Editing a nanobody against GTP cyclohydrolase

A loop phenylalanine lies beside an exposed strand edge on GTP cyclohydrolase from Secundilactobacillus kimchicus, the target of this nanobody. All structures and binding effects described here are computed, not measured.

Target sequence: MVNSLPGEMIDQVWFIIDNDLQGVFPLAKTLTFKLVNDNNRVRYNYYENESLVASFDTPFPYSSEIPEDVWAYDDGESQLILLPAESMQ

Starting nanobody: QVQLQESGGGLVQAGGSLRLSCAASGHTSSILVVGWFRQAPGKEREFVGAIYTASDYTSYADSVKDRFTISRDNAKNTVYLEMNNLKPEDTAVYYCAANEVVRFGPDPERYYDYWGQGTQVTVSS

The two are predicted to dock like this:
Amino acid sequence: MVNSLPGEMIDQVWFIIDNDLQGVFPLAKTLTFKLVNDNNRVRYNYYENESLVASFDTPFPYSSEIPEDVWAYDDGESQLILLPAESMQ
Amino acid sequence: QVQLQESGGGLVQAGGSLRLSCAASGHTSSILVVGWFRQAPGKEREFVGAIYTASDYTSYADSVKDRFTISRDNAKNTVYLEMNNLKPEDTAVYYCAANEVVRFGPDPERYYDYWGQGTQVTVSS
Repeated sequence: MVNSLPGEMIDQVWFIIDNDLQGVFPLAKTLTFKLVNDNNRVRYNYYENESLVASFDTPFPYSSEIPEDVWAYDDGESQLILLPAESMQ
Repeated sequence: QVQLQESGGGLVQAGGSLRLSCAASGHTSSILVVGWFRQAPGKEREFVGAIYTASDYTSYADSVKDRFTISRDNAKNTVYLEMNNLKPEDTAVYYCAANEVVRFGPDPERYYDYWGQGTQVTVSS
């Protein structure tokens, strides 16, 4: 069962992209994150070509209902957050 | 399986300059970040600055911004810390550190798995 991602966790994805990744990595249009449990807090893991290249600690409480896979798409005109595990309902 | 060795420390007059080197050996191609830290006697180790190997982007602690510059020589697997306009409060053991994943959070010291032995910098007034 897939749950939606809370708005503050969505905002954190864009914050990470704009403040932590920009300039550090050459960013593709689609960026792949995994949200994992780190000591009962959410950690964002950023991947390039299936390799973990960056991680971000947060104070967000972890819940097993948080979708693990989060994709950020930005082509300069549209910005989307995609939850691949969340199917059409 | 990454080894780091700092060099270039020494005694310098206030207002002077010094360049530290961090030579890396082993699986150096996997390194994504090299950071500099320092520890003054009786104080906690603090972040100084970092260079990111994917882009050569650099970042610095506020206390050293505009005085310190980090650069990299890929051919020699060496990262440099150029310190200018040195002050007595810059006196510390300086460490380089590296990691194979770039980690962000409140405790930068915890985000580096590989550490050098340190080199002493002493700034006299």

Numbering runs sequentially along each chain, not by an antibody scheme, and residues are the nanobody's unless marked as the target's. Initially, CDR2 covers the target's loop at G23, V24 and F25, while CDR3 pairs backbone to backbone with the target's strand at V53, S55 and D57.

1. V101 rests against target L52, V53 and A54, and F104 against target D20 and F56. What do V to G at position 101 and F to R at position 104 do to binding? They greatly weaken predicted binding, and no reliable pose emerges. Removing two hydrophobic side chains probably undermines the strand pairing.

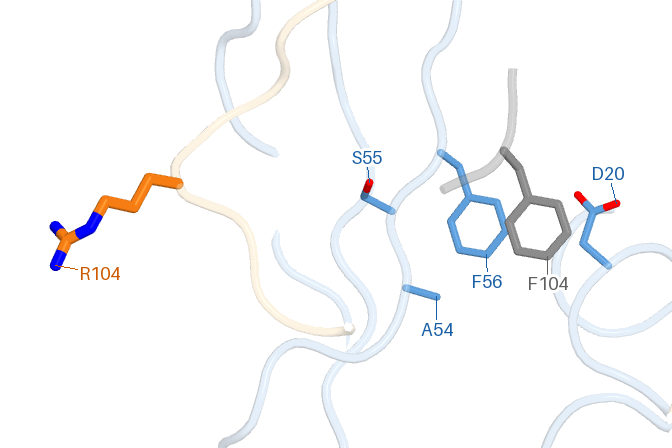
F to R at position 104, overlaid on the earlier pose near target D20 and F56, with the old side chain gray, the new orange and target residues blue. Each close-up shows one of several predicted models, with close polar atoms joined by dashes; a bond that most other predictions lack is treated as absent in the text.

2. Y57 covers target G23 and V24, and F104 meets target D20 and F56. What's the verdict on Y to S at position 57 with F to L at position 104? Unfavourable, with weaker predicted binding. S57 hydrogen-bonds to target G23, while L104 keeps its packing partners but loses the backbone bond to target D57. Smaller side chains may cover these surfaces less well.

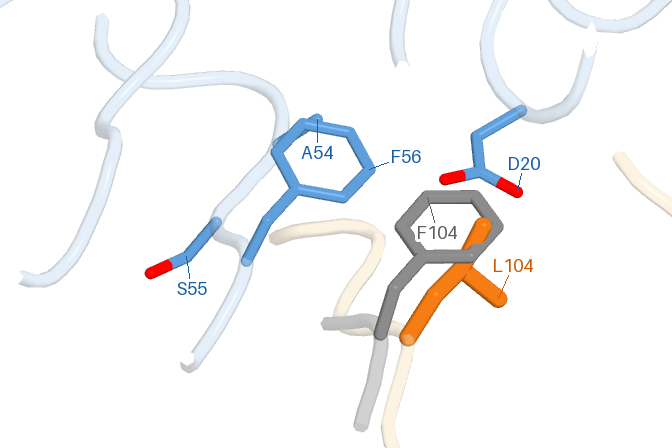
F to L at position 104, near target D20 and F56.

3. L32 in CDR1 touches target V53, and S55 hydrogen-bonds to the backbone of target G23 and V24. Is the design with L to R at position 32 and S to T at position 55 going to bind worse? No, it is predicted to bind better and becomes the current lead. R32 adds a hydrogen bond to the backbone of target L52. T55 keeps serine's bonds and, with an extra methyl, extends its packing to target G23 and F25. These gains apparently outweigh losing V101's contact with target V53 and R110's salt bridge to target D57.

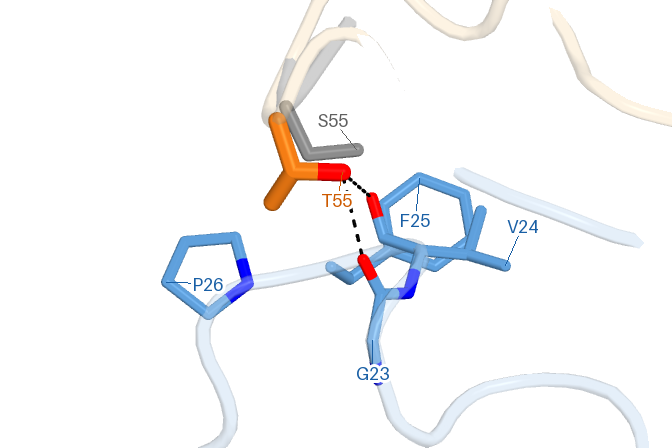
S to T at position 55, near target G23, V24 and F25.

4. V102 sits against target F25 and A54, and Y111 hydrogen-bonds to target D57. What do V to T at position 102 and Y to W at position 111 do? They sharply weaken modelled binding. T102 keeps valine's contacts, but W111 makes no lasting ones. The cost could be the lost bond, a hydroxyl in nonpolar surroundings, or both.

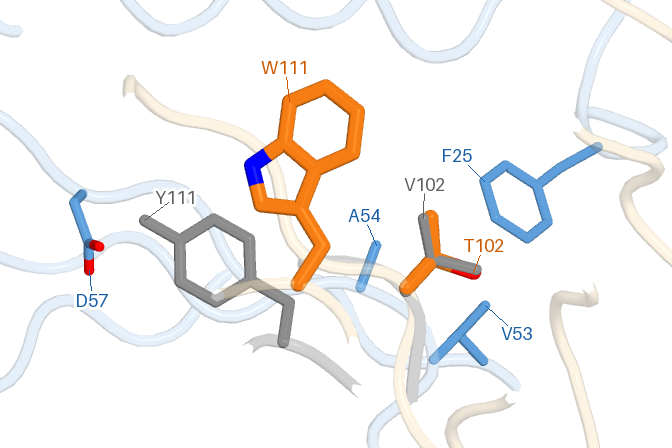
V to T at position 102 and Y to W at position 111, with target F25, A54 and D57.

5. A54 touches target F25, F104 meets target D20 and F56, and P106 grazes target D57. What's the verdict on A to M at position 54, F to H at position 104 and P to S at position 106? Favourable: predicted binding improves, making this the current lead. M54 also reaches target V24, H104 keeps phenylalanine's contacts, and S106 has no stable partner. V101 regains target V53, while R32 loses its hydrogen bond. A polar ring may suit the target's acidic D20, though no edit is tested alone.

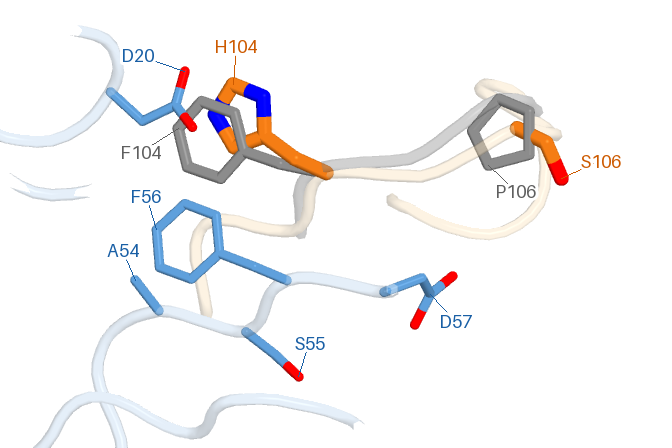
F to H at position 104 and P to S at position 106, with target D20, F56 and D57.

6. M54 lies against target V24 and F25, while Y111 now has no lasting target contact. Will M to A at position 54 with Y to T at position 111 make binding worse? No, better by prediction, and this becomes the current lead. A54 touches only target F25, and T111 stays unengaged. R32 recovers its bond to target L52 as V101 releases target V53. The contacts do not clearly explain the gain.

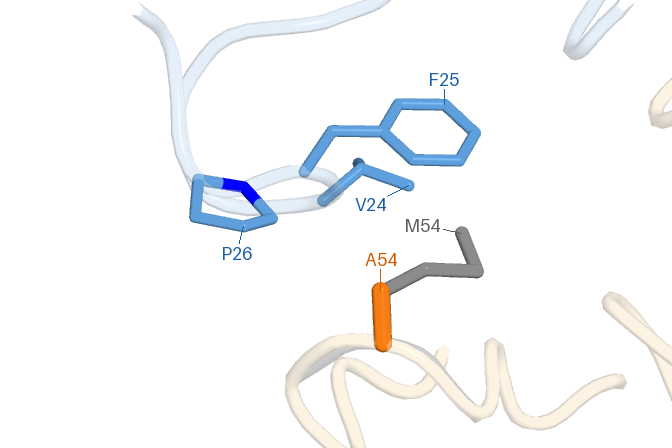
M to A at position 54, near target V24 and F25.

7. T55 hydrogen-bonds to target G23 and V24, and H104 leans on target D20 and F56. What do T to I at position 55 and H to A at position 104 do to binding? They weaken it greatly in the prediction. I55 still touches the loop but has no hydroxyl to bond with it. A104 keeps the backbone pairing but loses target D20. Either loss could matter.

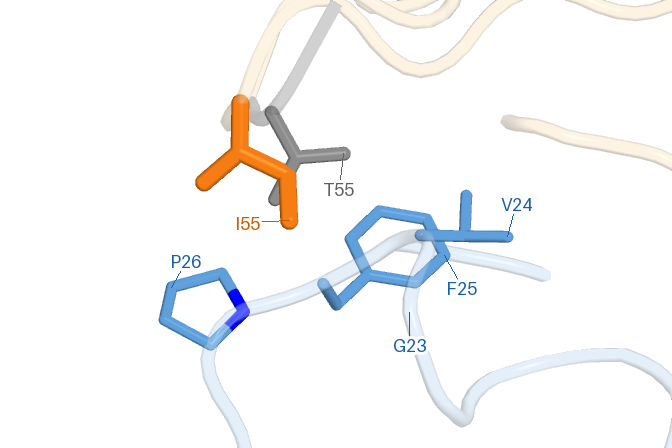
T to I at position 55, near target G23 and V24.

8. R32 bonds to target L52, and V101 touches target L52 and A54. What's the verdict on R to V at position 32 with V to Y at position 101? Unfavourable, with much weaker computed binding. V32 touches target F25 instead, which V102 loses, and Y101 lies along target L52, V53 and S55. R103 gains a salt bridge to target D57 but nears the like-charged target R43. The bulky ring may disturb CDR3's fit.

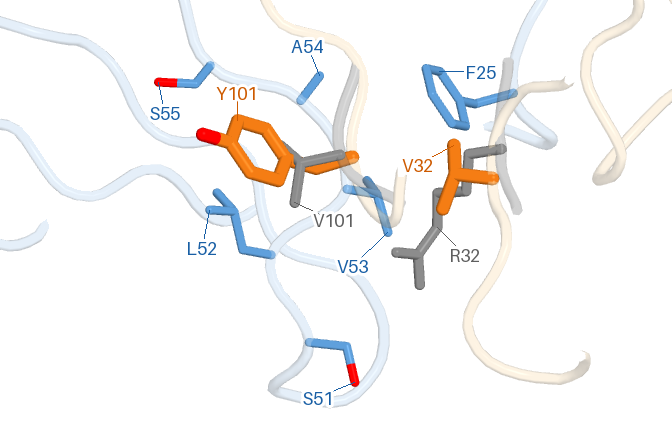
R to V at position 32 and V to Y at position 101, with target F25, L52 and V53.

9. V101 contacts target L52 and A54, while S106 has no regular partner. Is the design with V to E at position 101 and S to N at position 106 going to bind worse? Yes, far worse, the model predicts. E101 keeps target L52 and hydrogen-bonds to target S55 but leaves target A54, while N106 only brushes target D57. One bond probably cannot repay placing a charge against nonpolar surface.

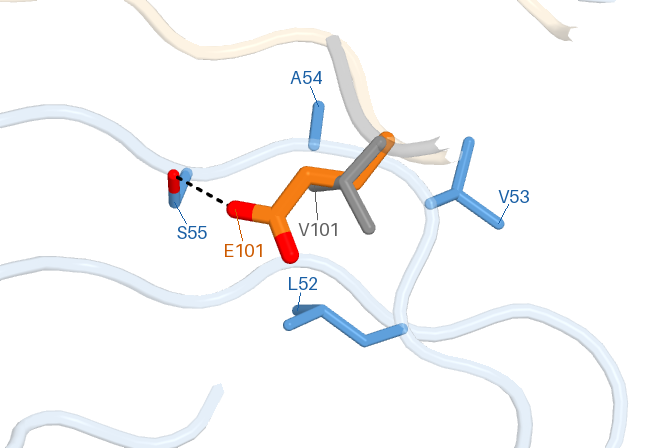
V to E at position 101, near target L52, A54 and S55.

10. V102 touches target F25 and A54, R103 skims target S55, and H104 meets target D20 and F56. What do V to M at position 102, R to N at position 103 and H to R at position 104 do? They greatly reduce predicted affinity. Yet M102 additionally reaches target D20 and F56, N103 still skims target S55, and R104 forms a salt bridge with target D20. These contacts leave the drop unexplained, though crowding is possible.

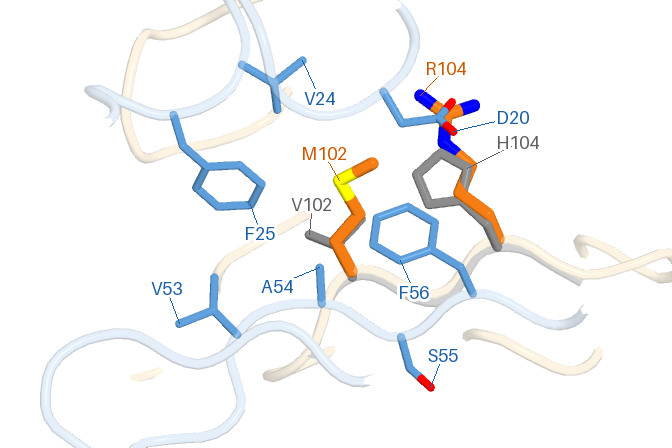
V to M at position 102 and H to R at position 104, with target D20, F25 and F56.

11. V101 and V102 together cover target F25, L52 and A54. What's the verdict on V to T at position 101 with V to N at position 102? Strongly unfavourable for predicted binding, and the nanobody cannot be placed with confidence. Polar groups here would likely shed water without finding good replacement partners.

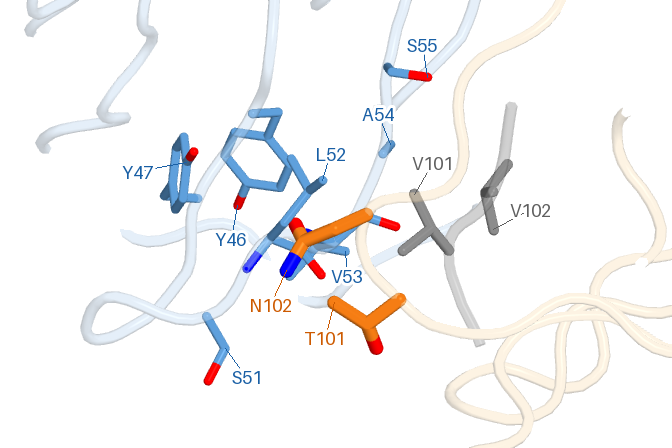
V to T at position 101 and V to N at position 102, overlaid on the earlier pose near target L52, V53 and A54.

12. T55 bonds to target G23 and V24, V102 touches target F25 and A54, and S106 is unengaged. Will T to M at position 55, V to S at position 102 and S to D at position 106 make binding worse? Yes, much worse in the model. M55 reaches target P26 but loses the hydrogen bonds, S102 loses target F25, and D106 stays free. The pose shifts, parting Y57 from target G23 and H104 from target D20, plausibly because the grip on the loop loosens.

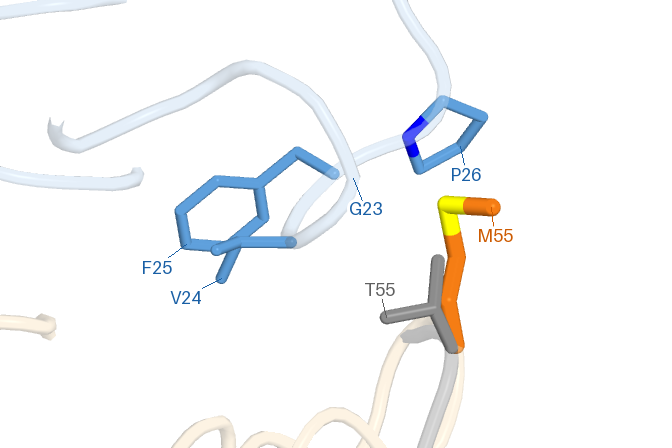
T to M at position 55, near target V24, F25 and P26.

13. Y52 rests on target V24, and A54 on target F25. What do Y to L at position 52 and A to P at position 54 do to binding? They are expected to weaken it severely. L52 keeps target V24, but P54 moves to target P26. Hydrogen bonds from R32 to target L52 and from T55 to target G23 disappear. Proline's rigid backbone may distort CDR2.

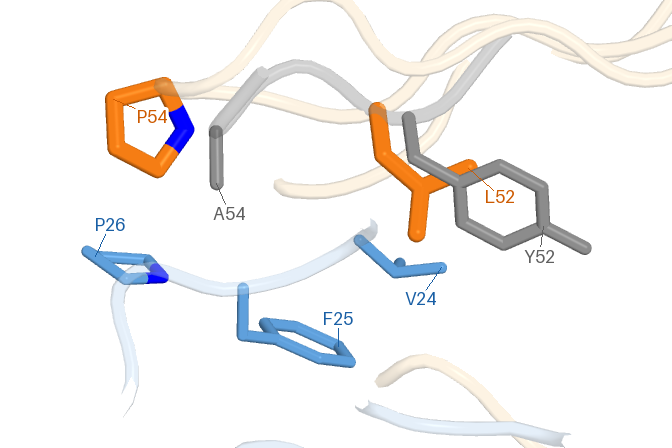
Y to L at position 52 and A to P at position 54, with target V24, F25 and P26.

14. V101 touches target L52 and A54, and H104 target D20 and F56. What's the verdict on V to M at position 101 with H to F at position 104? Unfavourable: computed binding weakens. M101 adds target S55 and F104 adds target A54. R103 forms salt bridges with target D38 and D57 but approaches target R43. The added contacts do not account for the decline, which may reflect that repulsion or a poorer side-chain fit.

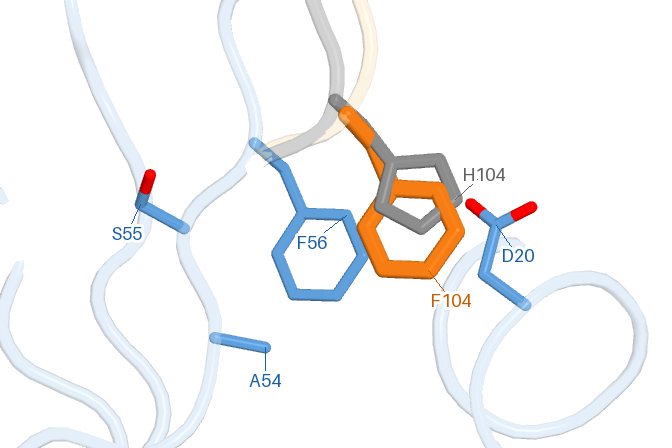
H to F at position 104, near target D20, A54 and F56.

15. R32 engages target L52 and V53, and V102 target F25 and A54. Is the design with R to I at position 32 and V to H at position 102 going to bind worse? Yes, predicted binding is far worse. I32 swaps arginine's contacts for target F25, while H102 trades that residue for target F56. The pose moves, and Y57 and H104 each lose a partner. Histidine is probably too large or polar for valine's place.

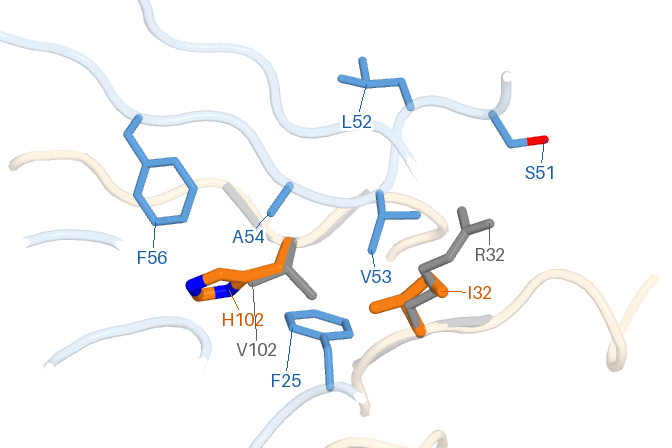
R to I at position 32 and V to H at position 102, with target F25, A54 and F56.

16. Y52 touches target V24, V101 meets target L52 and A54, and S106 is free. What do Y to E at position 52, V to L at position 101 and S to W at position 106 do? They greatly weaken modelled binding, leaving no dependable pose. A charge beside target V24 or a misfit on the strand could be responsible.

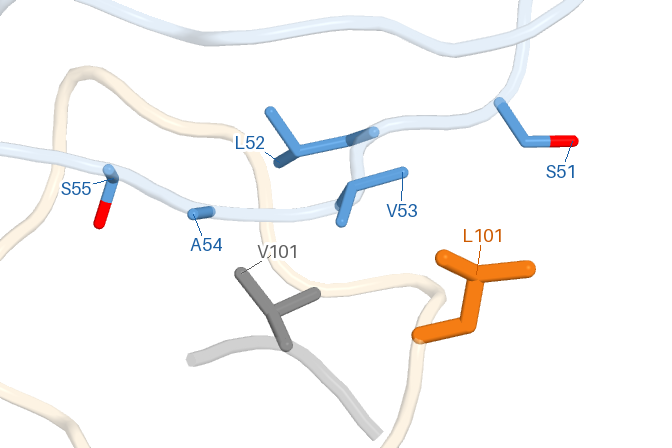
V to L at position 101, overlaid on the earlier pose near target L52 and A54.

Design 6 is the best overall, with a confidently modelled interface and far better predicted binding than the start. It carries L to R at position 32, S to T at position 55, F to H at position 104, P to S at position 106 and Y to T at position 111.

Final nanobody: QVQLQESGGGLVQAGGSLRLSCAASGHTSSIRVVGWFRQAPGKEREFVGAIYTATDYTSYADSVKDRFTISRDNAKNTVYLEMNNLKPEDTAVYYCAANEVVRHGSDPERTYDYWGQGTQVTVSS

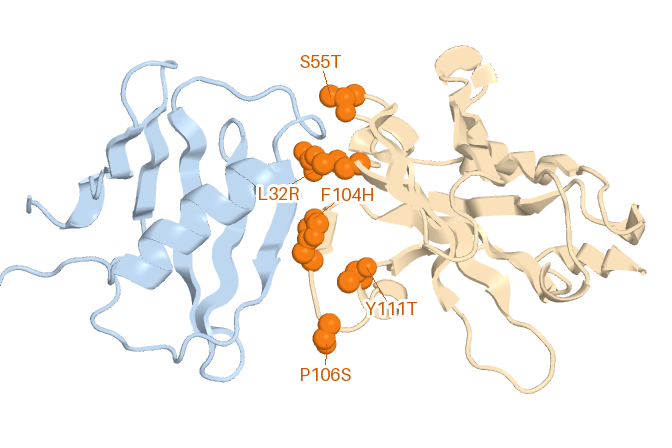
The final complex, with the target pale blue, the nanobody pale orange and side chains that differ from the start as orange spheres.

Because edits always come in groups, preferences at single positions are inferences. Along the target's strand, the predictions favor backbone pairing through positions 102 and 104, compact nonpolar valines at 101 and 102, and a histidine ring at 104 beside target D20 and F56. Arginine at 32 can reach the backbone of target L52. On the target's loop, they favor threonine's hydroxyl at 55, a small alanine at 54 and tyrosines at 52 and 57 over target V24. Positions 106 and 111 appear to need no target contact.

The predictions disfavor designs with polar or larger residues at 101 and 102, no hydroxyl at 55, proline at 54 or arginine at 104. Extra contacts and salt bridges alone do not ensure better predicted binding.